The target is a BrnT family toxin from the Terrabacteria group.

Target sequence: MDVHQVFNGPMIINSDDREYYGENRWIGTGFLGNTIVVVVFTEKYKDTIRIISARKANKHERKEFEQELAYRLG

Starting antibody Fv, numbered sequentially along each chain: VH: QVQLQQSGAELVKPGASVKISCKASGVTSDFSWINWVKQRPGKGLEWIGQISLSNGYTNYNGKFKGKATLTADKSSSTAYMQLSSLSSEDSAVYFCARGSGVGGFIGMDYWGQGTSVTVSS VL: DIQMTQTTSSLSASLGDRVTISCRASQDVRKFLNWYQQKPDGTVKLLIYYANKLESGVPSRFSGSGSGTDYSLTISNLEQEDIATYFCQQVRTVPWTFGGGTKLEIK

Predicted structure:
């Protein structure tokens, strides 16, 4: 399962405001095939996405993602 | 360093079509989105849509569906926008801009120089 | 669609001043709000993304703040090169929309 493919589809992205030095962290929710996944990632050197973790979205996260995506009308 | 180079100015007649190119160079993240933005003289900016250079997925402003068609050639890192059934309201400068590697949802960090399209009778 | 309003279309200030440019969204945009600078020659640069994050290479005299529907860009210690038009943009919902712009002039 290639988690990087999530970045090629629609995503809901939020800042990860936890304490991390030297770079911004993001929490993205998106599609990996038919599955909704949550990825934590950074952009290193502006041009490289480094995935820190990835997991299947839980029920709450899936509901929030589906609601926000529907809200975006896209 | 990322650079976006757009094709040159276009002078076209009403009813025609035009295709504008946007070539990205300077190595980007594995996942780059190219956005297109319209600016009429003395007017603000309008987002037209975006396309993924990786897989060709598109998101459109519904206002531009039927007017603009976005395509991409991954092997040349080039995005294209075709504008159809041109009218005077389509006269504008058109920018391409790279979204960050997060699907373009955060910001457009590099912009092309703009392509002027003039529709004249 | 979310409308973005920059009520000040033109602003005049002196070198060294601090100015604040406001942007209001018709709906909550959850900090998915960017600021761009368009120079008189037409070139555009990203300054601020996600409401308050400074883009790499942008001087620290630029800062962003806000949440919900109300956002601002602050430029401290104005310099001649800051002559430009400044646009906000929401990226929470498609279509992504821009404010009308605020033209900054140095007197």
């Amino acid at each position: 399962m290639d988690v990087h493919q999530v970045f090629n589809g629609p995503m809901i992205i939020n800042s990860d405001d936890r304490e991390y030095y030297g770079e911004n962290r993001w929490i993205g929710t998106g599609f990996l095939g038919n599955t909704i996944v949550v990825v934590v990632f950074t952009e290193k050197y502006k041009d490289t996405i480094r995935i820190i973790s990835a997991r299947k979205a839980n029920k709450h996260e899936r509901k929030e993602f589906e609601q926000e995506l529907a809200y975006r009308l896209g | 360093q990322v650079q976006l180079q757009q094709s040159g100015a276009e002078l076209v007649k009403p009813g025609a079509s035009v295709k504008i190119s946007c070539k990205a160079s300077g190595v980007t993240s594995d996942f780059s989105w190219i956005n297109w933005v319209k600016q009429r003289p003395g007017k603000g900016l309008e987002w037209i849509g975006q396309i993924s250079l990786s897989n060709g997925y598109t998101n459109y402003n519904g206002k531009f569906k039927g007017k603009a068609t976005l395509t991409a050639d991954k092997s040349s890192s080039t995005a294209y926008m075709q504008l159809s059934s041109l009218s005077s309201e389509d006269s504008a400068v058109y920018f391409c801009a790279r979204g960050s590697g997060v699907g373009g949802f955060i910001g457009m960090d590099y912009w092309g120089q703009g392509t002027s399209v003039t529709v004249s009778s | 669609d979310i409308q973005m309003t920059q009520t000040t279309s033109s602003l005049s200030a002196s070198l060294g001043d601090r100015v604040t440019i406001s942007c209001r969204a018709s709906q909550d945009v959850r900090k998915f709000l960017n600021w761009y600078q368009q120079k008189p020659d037409g070139t555009v640069k990203l300054l601020i993304y996600y409401a308050n994050k400074l883009e790499s290479g942008v001087p620290s005299r630029f800062s962003g703040s806000g949440s919900g529907t109300d956002y601002s860009l602050t430029i401290s210690n104005l310099e001649q090169e800051d002559i430009a038009t400044y646009f906000c943009q929401q990226v929470r919902t498609v279509p992504w929309t821009f404010g009308g712009g605020t033209k900054l002039e140095i007197k």

Every structure and binding outcome here is computed rather than measured.

## Mutant 1

In heavy-chain D30G/R98F/S100N, the original Arg98 forms a salt bridge with target Asp47, Ser100 grazes target Glu43, and Asp30 has no steady partner. Predicted binding is about unchanged, so the starting design stays. Asn100 rests against target Lys46, which may help offset the lost salt bridge.

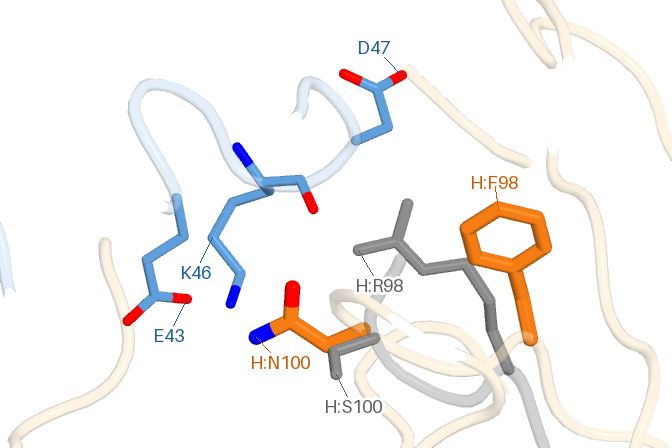
Heavy-chain R98F/S100N (old side chains gray, new orange) with target Glu43, Lys46 and Asp47 (blue). Dashes in these pictures mark polar contacts in a single prediction; only those that persist from model to model count as bonds in the text.

## Mutant 2

Heavy-chain R98K/Y110H comes with light-chain Y50T. Arg98 pairs with target Asp47, Tyr110 brushes target Lys46, and Tyr50 lies against target Ser15 and Trp26. The mutant underperforms in silico and is dropped. It cannot be placed reliably on the target, so contacts offer no explanation.

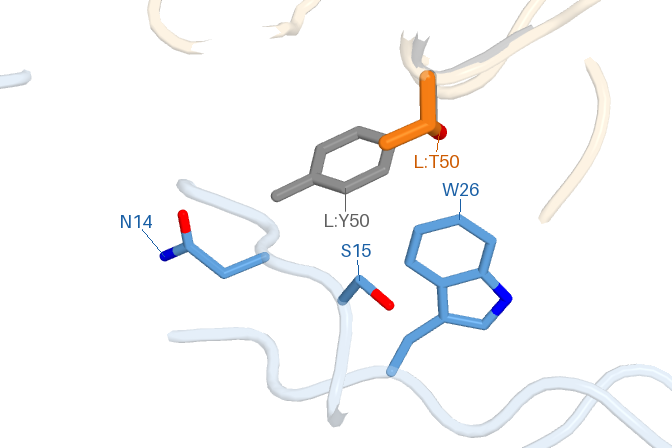
Light-chain Y50T, overlaid on the earlier pose, with target Asn14, Ser15 and Trp26.

## Mutant 3

Heavy-chain V102P replaces a CDR-H3 valine touching target Ile13, Phe41 and Glu43. It performs about equally in silico and is set aside. Proline seems tolerated, though the pose is uncertain.

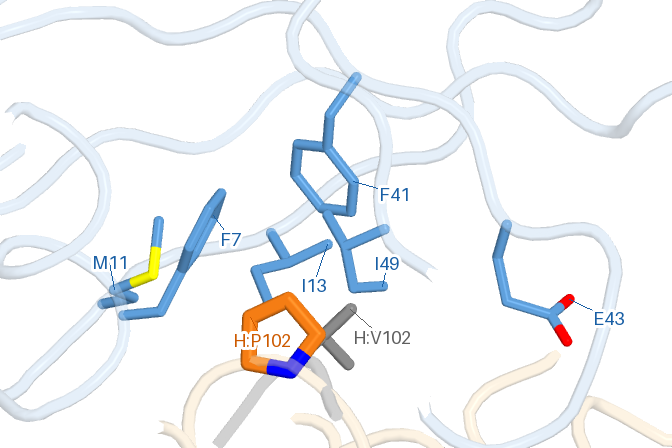
Heavy-chain V102P with target Phe7, Met11, Ile13 and Phe41.

## Mutant 4

Heavy-chain I106F alters a CDR-H3 residue resting on target Trp26. The change is predicted to strengthen binding and is kept. Phe106 retains that contact and reaches target Ile13, Phe41 and Glu43. The ring probably covers this largely hydrophobic strand surface more fully than isoleucine can.

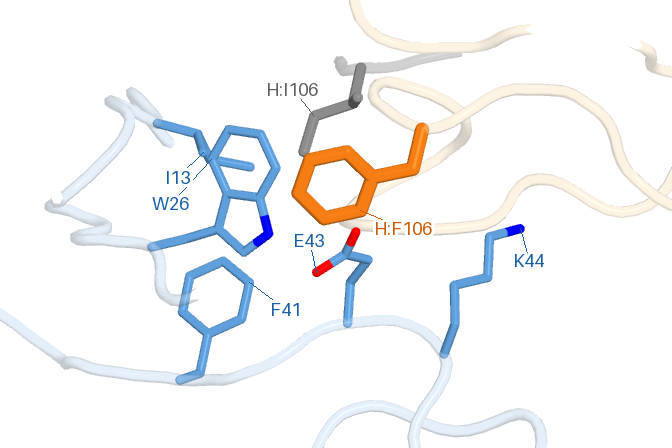
Heavy-chain I106F with target Ile13, Trp26, Phe41 and Glu43.

## Mutant 5

Next is heavy-chain S52D/V102E/Y110W. Ser52 hydrogen-bonds to target Asn8, Val102 now sits against target Phe7, Met11 and Ile13, and Tyr110 has no steady contact. Predicted to bind far worse, the mutant is discarded. No reliable pose emerges, but burying glutamate's charge in a hydrophobic patch is a plausible cost.

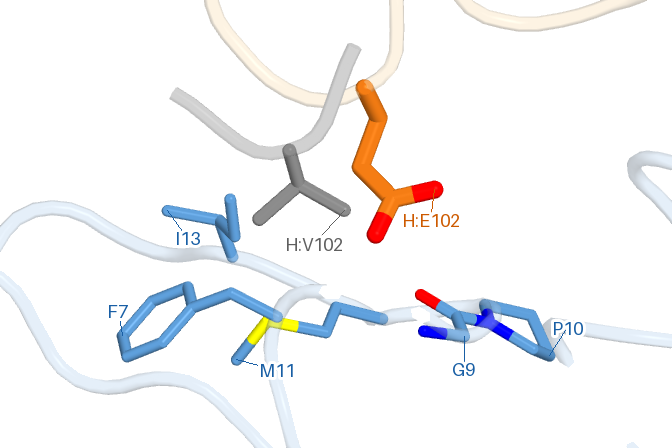
Heavy-chain V102E with target Phe7, Met11 and Ile13.

## Mutant 6

Heavy-chain Y57K/D109N/Y110F replaces Tyr57, which covers target Gly9 and Pro10, Asp109, which pairs with target Lys44, and the unengaged Tyr110. It underperforms the best design so far in silico. Lys57 and Phe110 only skim the target, and Asn109 loses the salt bridge. Lost ring packing and lost charge pairing may both contribute.

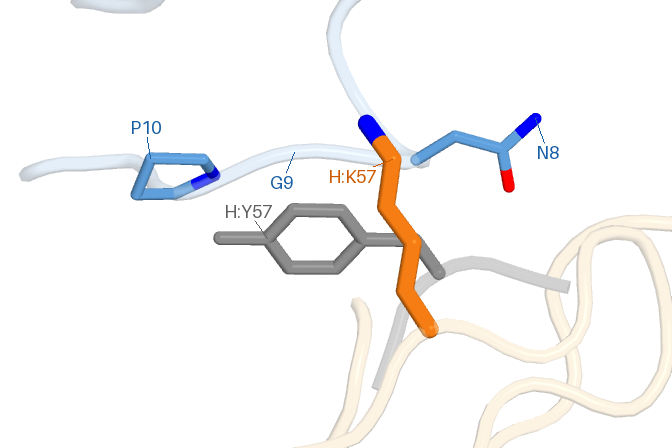
Heavy-chain Y57K with target Asn8, Gly9 and Pro10.

## Mutant 7

Heavy-chain F31Y/G103M joins light-chain T93R. Phe31 touches target Phe7 and Ile49, Gly103 has no steady contact, and Thr93 meets target Tyr71 and Arg72. The mutant is predicted to bind far better, and all three changes carry forward.

Tyr31 adds a hydrogen bond to the backbone of target Ile49, and Arg93 to that of target Tyr71. Met103 settles against target Pro10, Met11 and Leu73, while its backbone bonds to target Arg72. Adding hydrogen bonds and nonpolar contact to existing packing probably helps, though no single change can be credited.

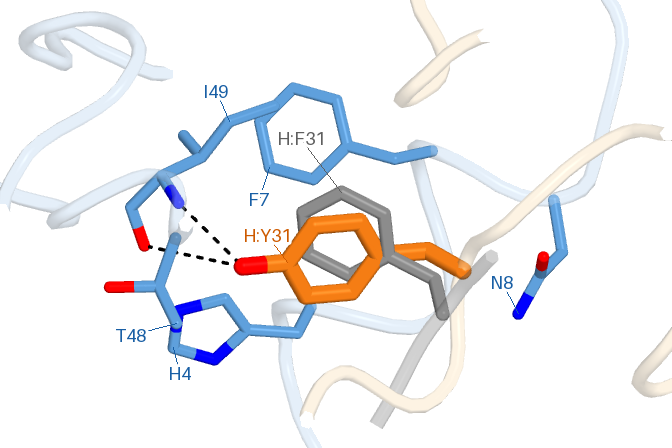
Heavy-chain F31Y with target His4, Phe7 and Ile49.

## Mutant 8

Heavy-chain D30V replaces a CDR-H1 aspartate that now hydrogen-bonds to target Gln5 and, through its backbone, to target Asn8. This change alone is predicted to weaken binding greatly and is rejected. Val30 merely grazes Asn8. Its side chain cannot hydrogen-bond, which likely removes an anchor on this target helix.

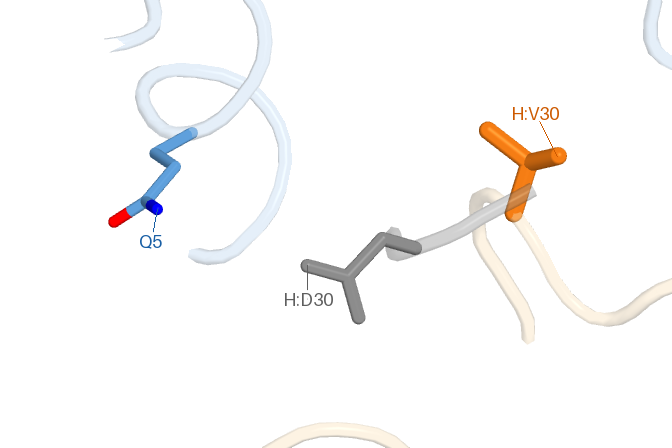
Heavy-chain D30V with target Gln5.

## Mutant 9

Heavy-chain S52A/V102P/F105L spans CDR-H2 and CDR-H3. Ser52 bonds to target Asn8, Val102 contacts target Phe7, Met11, Ile13 and Phe41, and Phe105 contacts target Ile13 and Trp26. The mutant outperforms the best design so far in silico and replaces it.

Ala52 rests on target Asn8, Pro102 keeps valine's partners, and Leu105 trades target Trp26 for Arg72. Proline may stiffen the loop and leucine may fit it better. V102P alone is neutral in the starting design, so the gain probably depends on other changes.

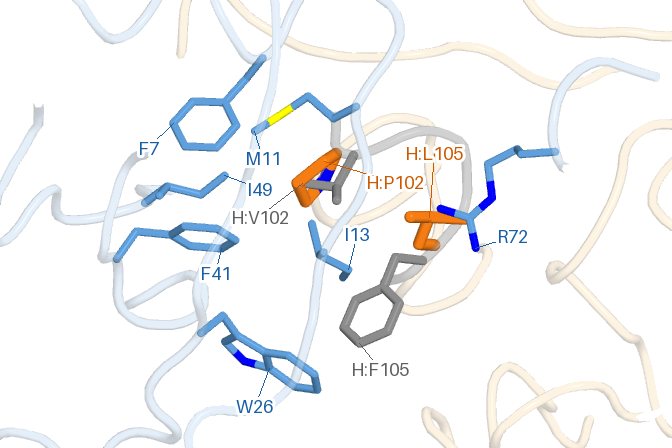
Heavy-chain V102P/F105L with target Phe7, Met11, Ile13, Trp26 and Arg72.

## Mutant 10

Heavy-chain S32I/F106I accompanies light-chain V91I. Ser32 brushes target Asn8, Phe106 spans target Ile13, Trp26, Phe41 and Glu43, and Val91's backbone bonds to target Arg72. The mutant is predicted to bind worse and is dropped. Ile91 keeps the backbone bond, but Ile106 loses target Ile13 and Phe41, again suggesting that a ring suits this surface.

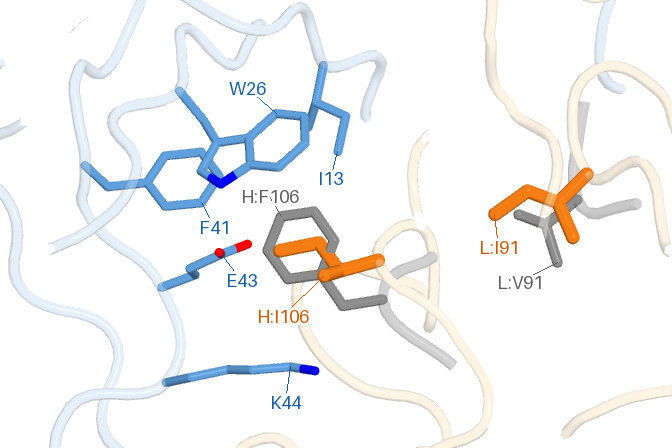
Heavy-chain F106I and light-chain V91I with target Ile13, Trp26 and Phe41.

## Mutant 11

In heavy-chain W33I/R98W/M103V, the outgoing Trp33 bonds to the backbone of target Phe7, Arg98 pairs with target Asp47, and Met103 contacts target Pro10, Met11 and Arg72. The set underperforms heavily in silico. The hydrogen bond and salt bridge vanish, and Val103 reaches only target Met11. Any of these losses could matter.

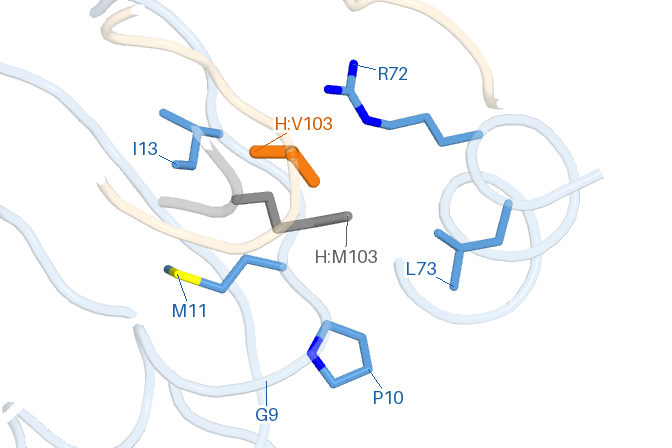
Heavy-chain M103V with target Pro10, Met11 and Arg72.

## Mutant 12

Heavy-chain M103R is combined with light-chain E55D/V91T. Met103 lies on target Pro10, Met11 and Arg72, Glu55 pairs with target Lys44, and Val91's backbone bonds to target Arg72. The changes are predicted to weaken binding and are not kept. Arg103 bonds to the backbones of target Gly9 and Gly74 but abandons methionine's partners. Thr91 loses the backbone bond, and Asp55, perhaps too short, loses the salt bridge.

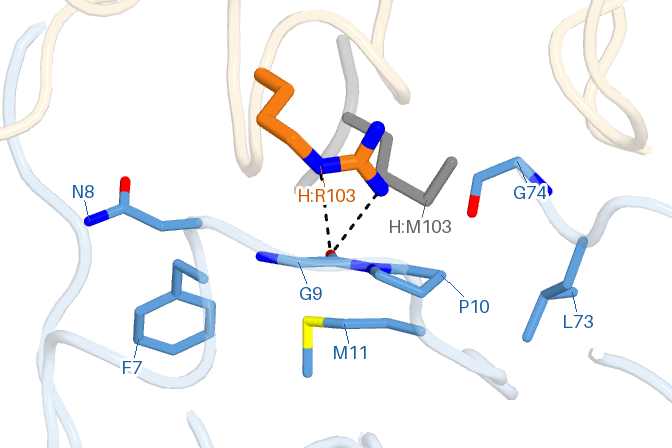
Heavy-chain M103R with target Gly9, Pro10, Met11 and Gly74.

## Mutant 13

Light-chain K53M replaces a CDR-L2 lysine that hydrogen-bonds to target Asn24 and leans on target Trp26. Binding is predicted to stay about level, and lysine remains. Met53 only rests against Asn24, suggesting that the hydrogen bond adds little.

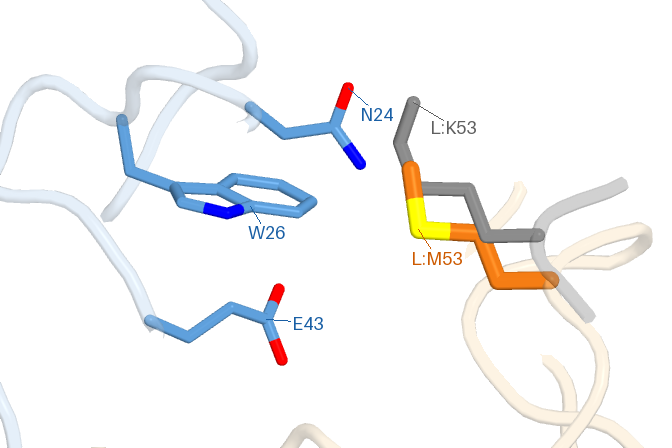
Light-chain K53M with target Asn24, Trp26 and Glu43.

## Mutant 14

Heavy-chain F106R comes with light-chain Q27W/V91Y. Phe106 covers the target's hydrophobic strands, Gln27 bonds to target Tyr71, and Val91's backbone to target Arg72. In silico, the mutant underperforms by a wide margin. Arg106 gains a salt bridge with target Glu43, probably a poor exchange for the ring's packing, while both new light-chain aromatics make only glancing contact.

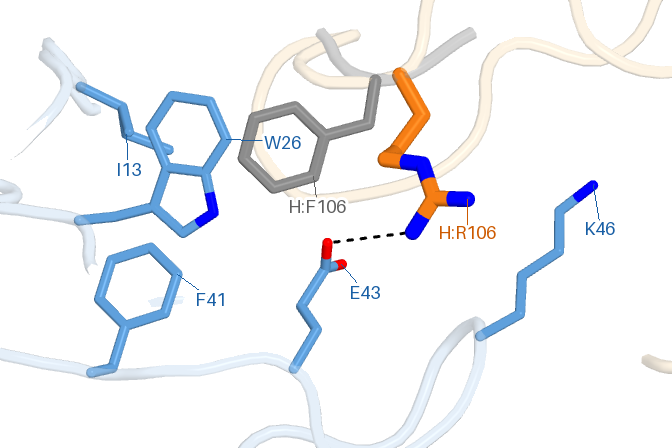
Heavy-chain F106R with target Ile13, Trp26, Phe41 and Glu43.

## Mutant 15

Heavy-chain D30N/R98Y joins light-chain Y50S. Asp30 bonds to target Gln5 and Asn8, Arg98 pairs with target Asp47, and Tyr50 lies against target Ser15 and Trp26. The mutant is predicted to bind far worse and is discarded. Asn30 keeps only its backbone bond to Asn8, Tyr98 has no steady partner, and Ser50 scarcely reaches Trp26. The pose shifts, perhaps because several anchors go at once.

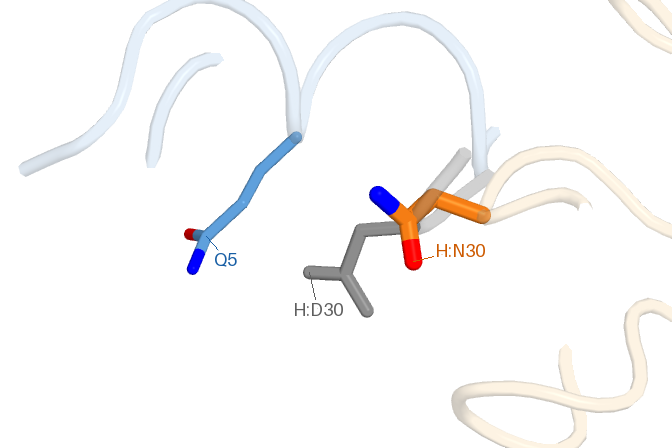
Heavy-chain D30N with target Gln5.

## Mutant 16

Light-chain F32Y adds a hydroxyl to a CDR-L1 ring touching target Ile13. It underperforms the best design so far in silico. Tyr32 gains a hydrogen bond to the backbone of Ile13, but heavy-chain Thr28 and Asp30 lose theirs to the target. Accommodating the hydroxyl may disturb the fit elsewhere.

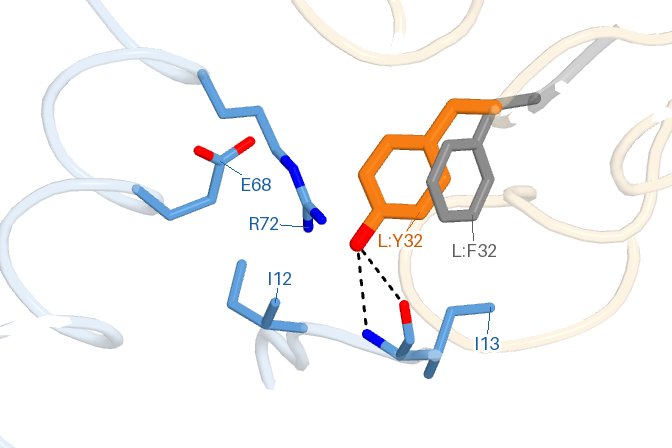
Light-chain F32Y with target Ile12, Ile13, Glu68 and Arg72.

## What the predictions favor

The overall best design is mutant 9, carrying heavy-chain F31Y/S52A/V102P/G103M/F105L/I106F and light-chain T93R. It is predicted to bind far better than the start, with a confidently modelled interface.

Final sequence: VH: QVQLQQSGAELVKPGASVKISCKASGVTSDYSWINWVKQRPGKGLEWIGQIALSNGYTNYNGKFKGKATLTADKSSSTAYMQLSSLSSEDSAVYFCARGSGPMGLFGMDYWGQGTSVTVSS VL: DIQMTQTTSSLSASLGDRVTISCRASQDVRKFLNWYQQKPDGTVKLLIYYANKLESGVPSRFSGSGSGTDYSLTISNLEQEDIATYFCQQVRRVPWTFGGGTKLEIK

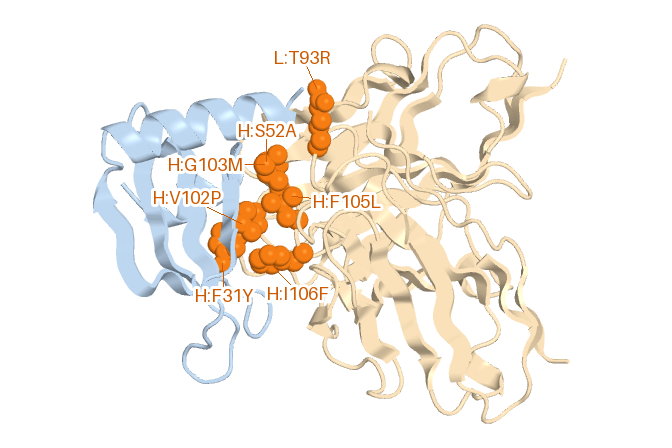
The final complex, target pale blue and binder pale orange, with changed side chains as orange spheres.

The predictions favor a nonpolar CDR-H3 over target Phe7, Met11, Ile13, Trp26 and Phe41. Phenylalanine at heavy-chain 106 has the clearest support, and valine or proline suits 102. Heavy-chain Tyr31, Met103 and Leu105 and light-chain Arg93 are supported only as parts of combinations.

Around that core, the predictions favor polar anchors, especially heavy-chain Asp30 against target Gln5. The best design also keeps heavy-chain Trp33 on the backbone of target Phe7, and salt bridges from heavy-chain Arg98 to target Asp47 and light-chain Glu55 to target Lys44, although Arg98 is lost in one combination without net cost.

The predictions argue against charged residues at heavy-chain 102, 103 and 106 and small ones at light-chain 50, all tested only alongside other changes. They also disfavor valine at heavy-chain 30 and tyrosine at light-chain 32, where a new hydrogen bond comes with the loss of others.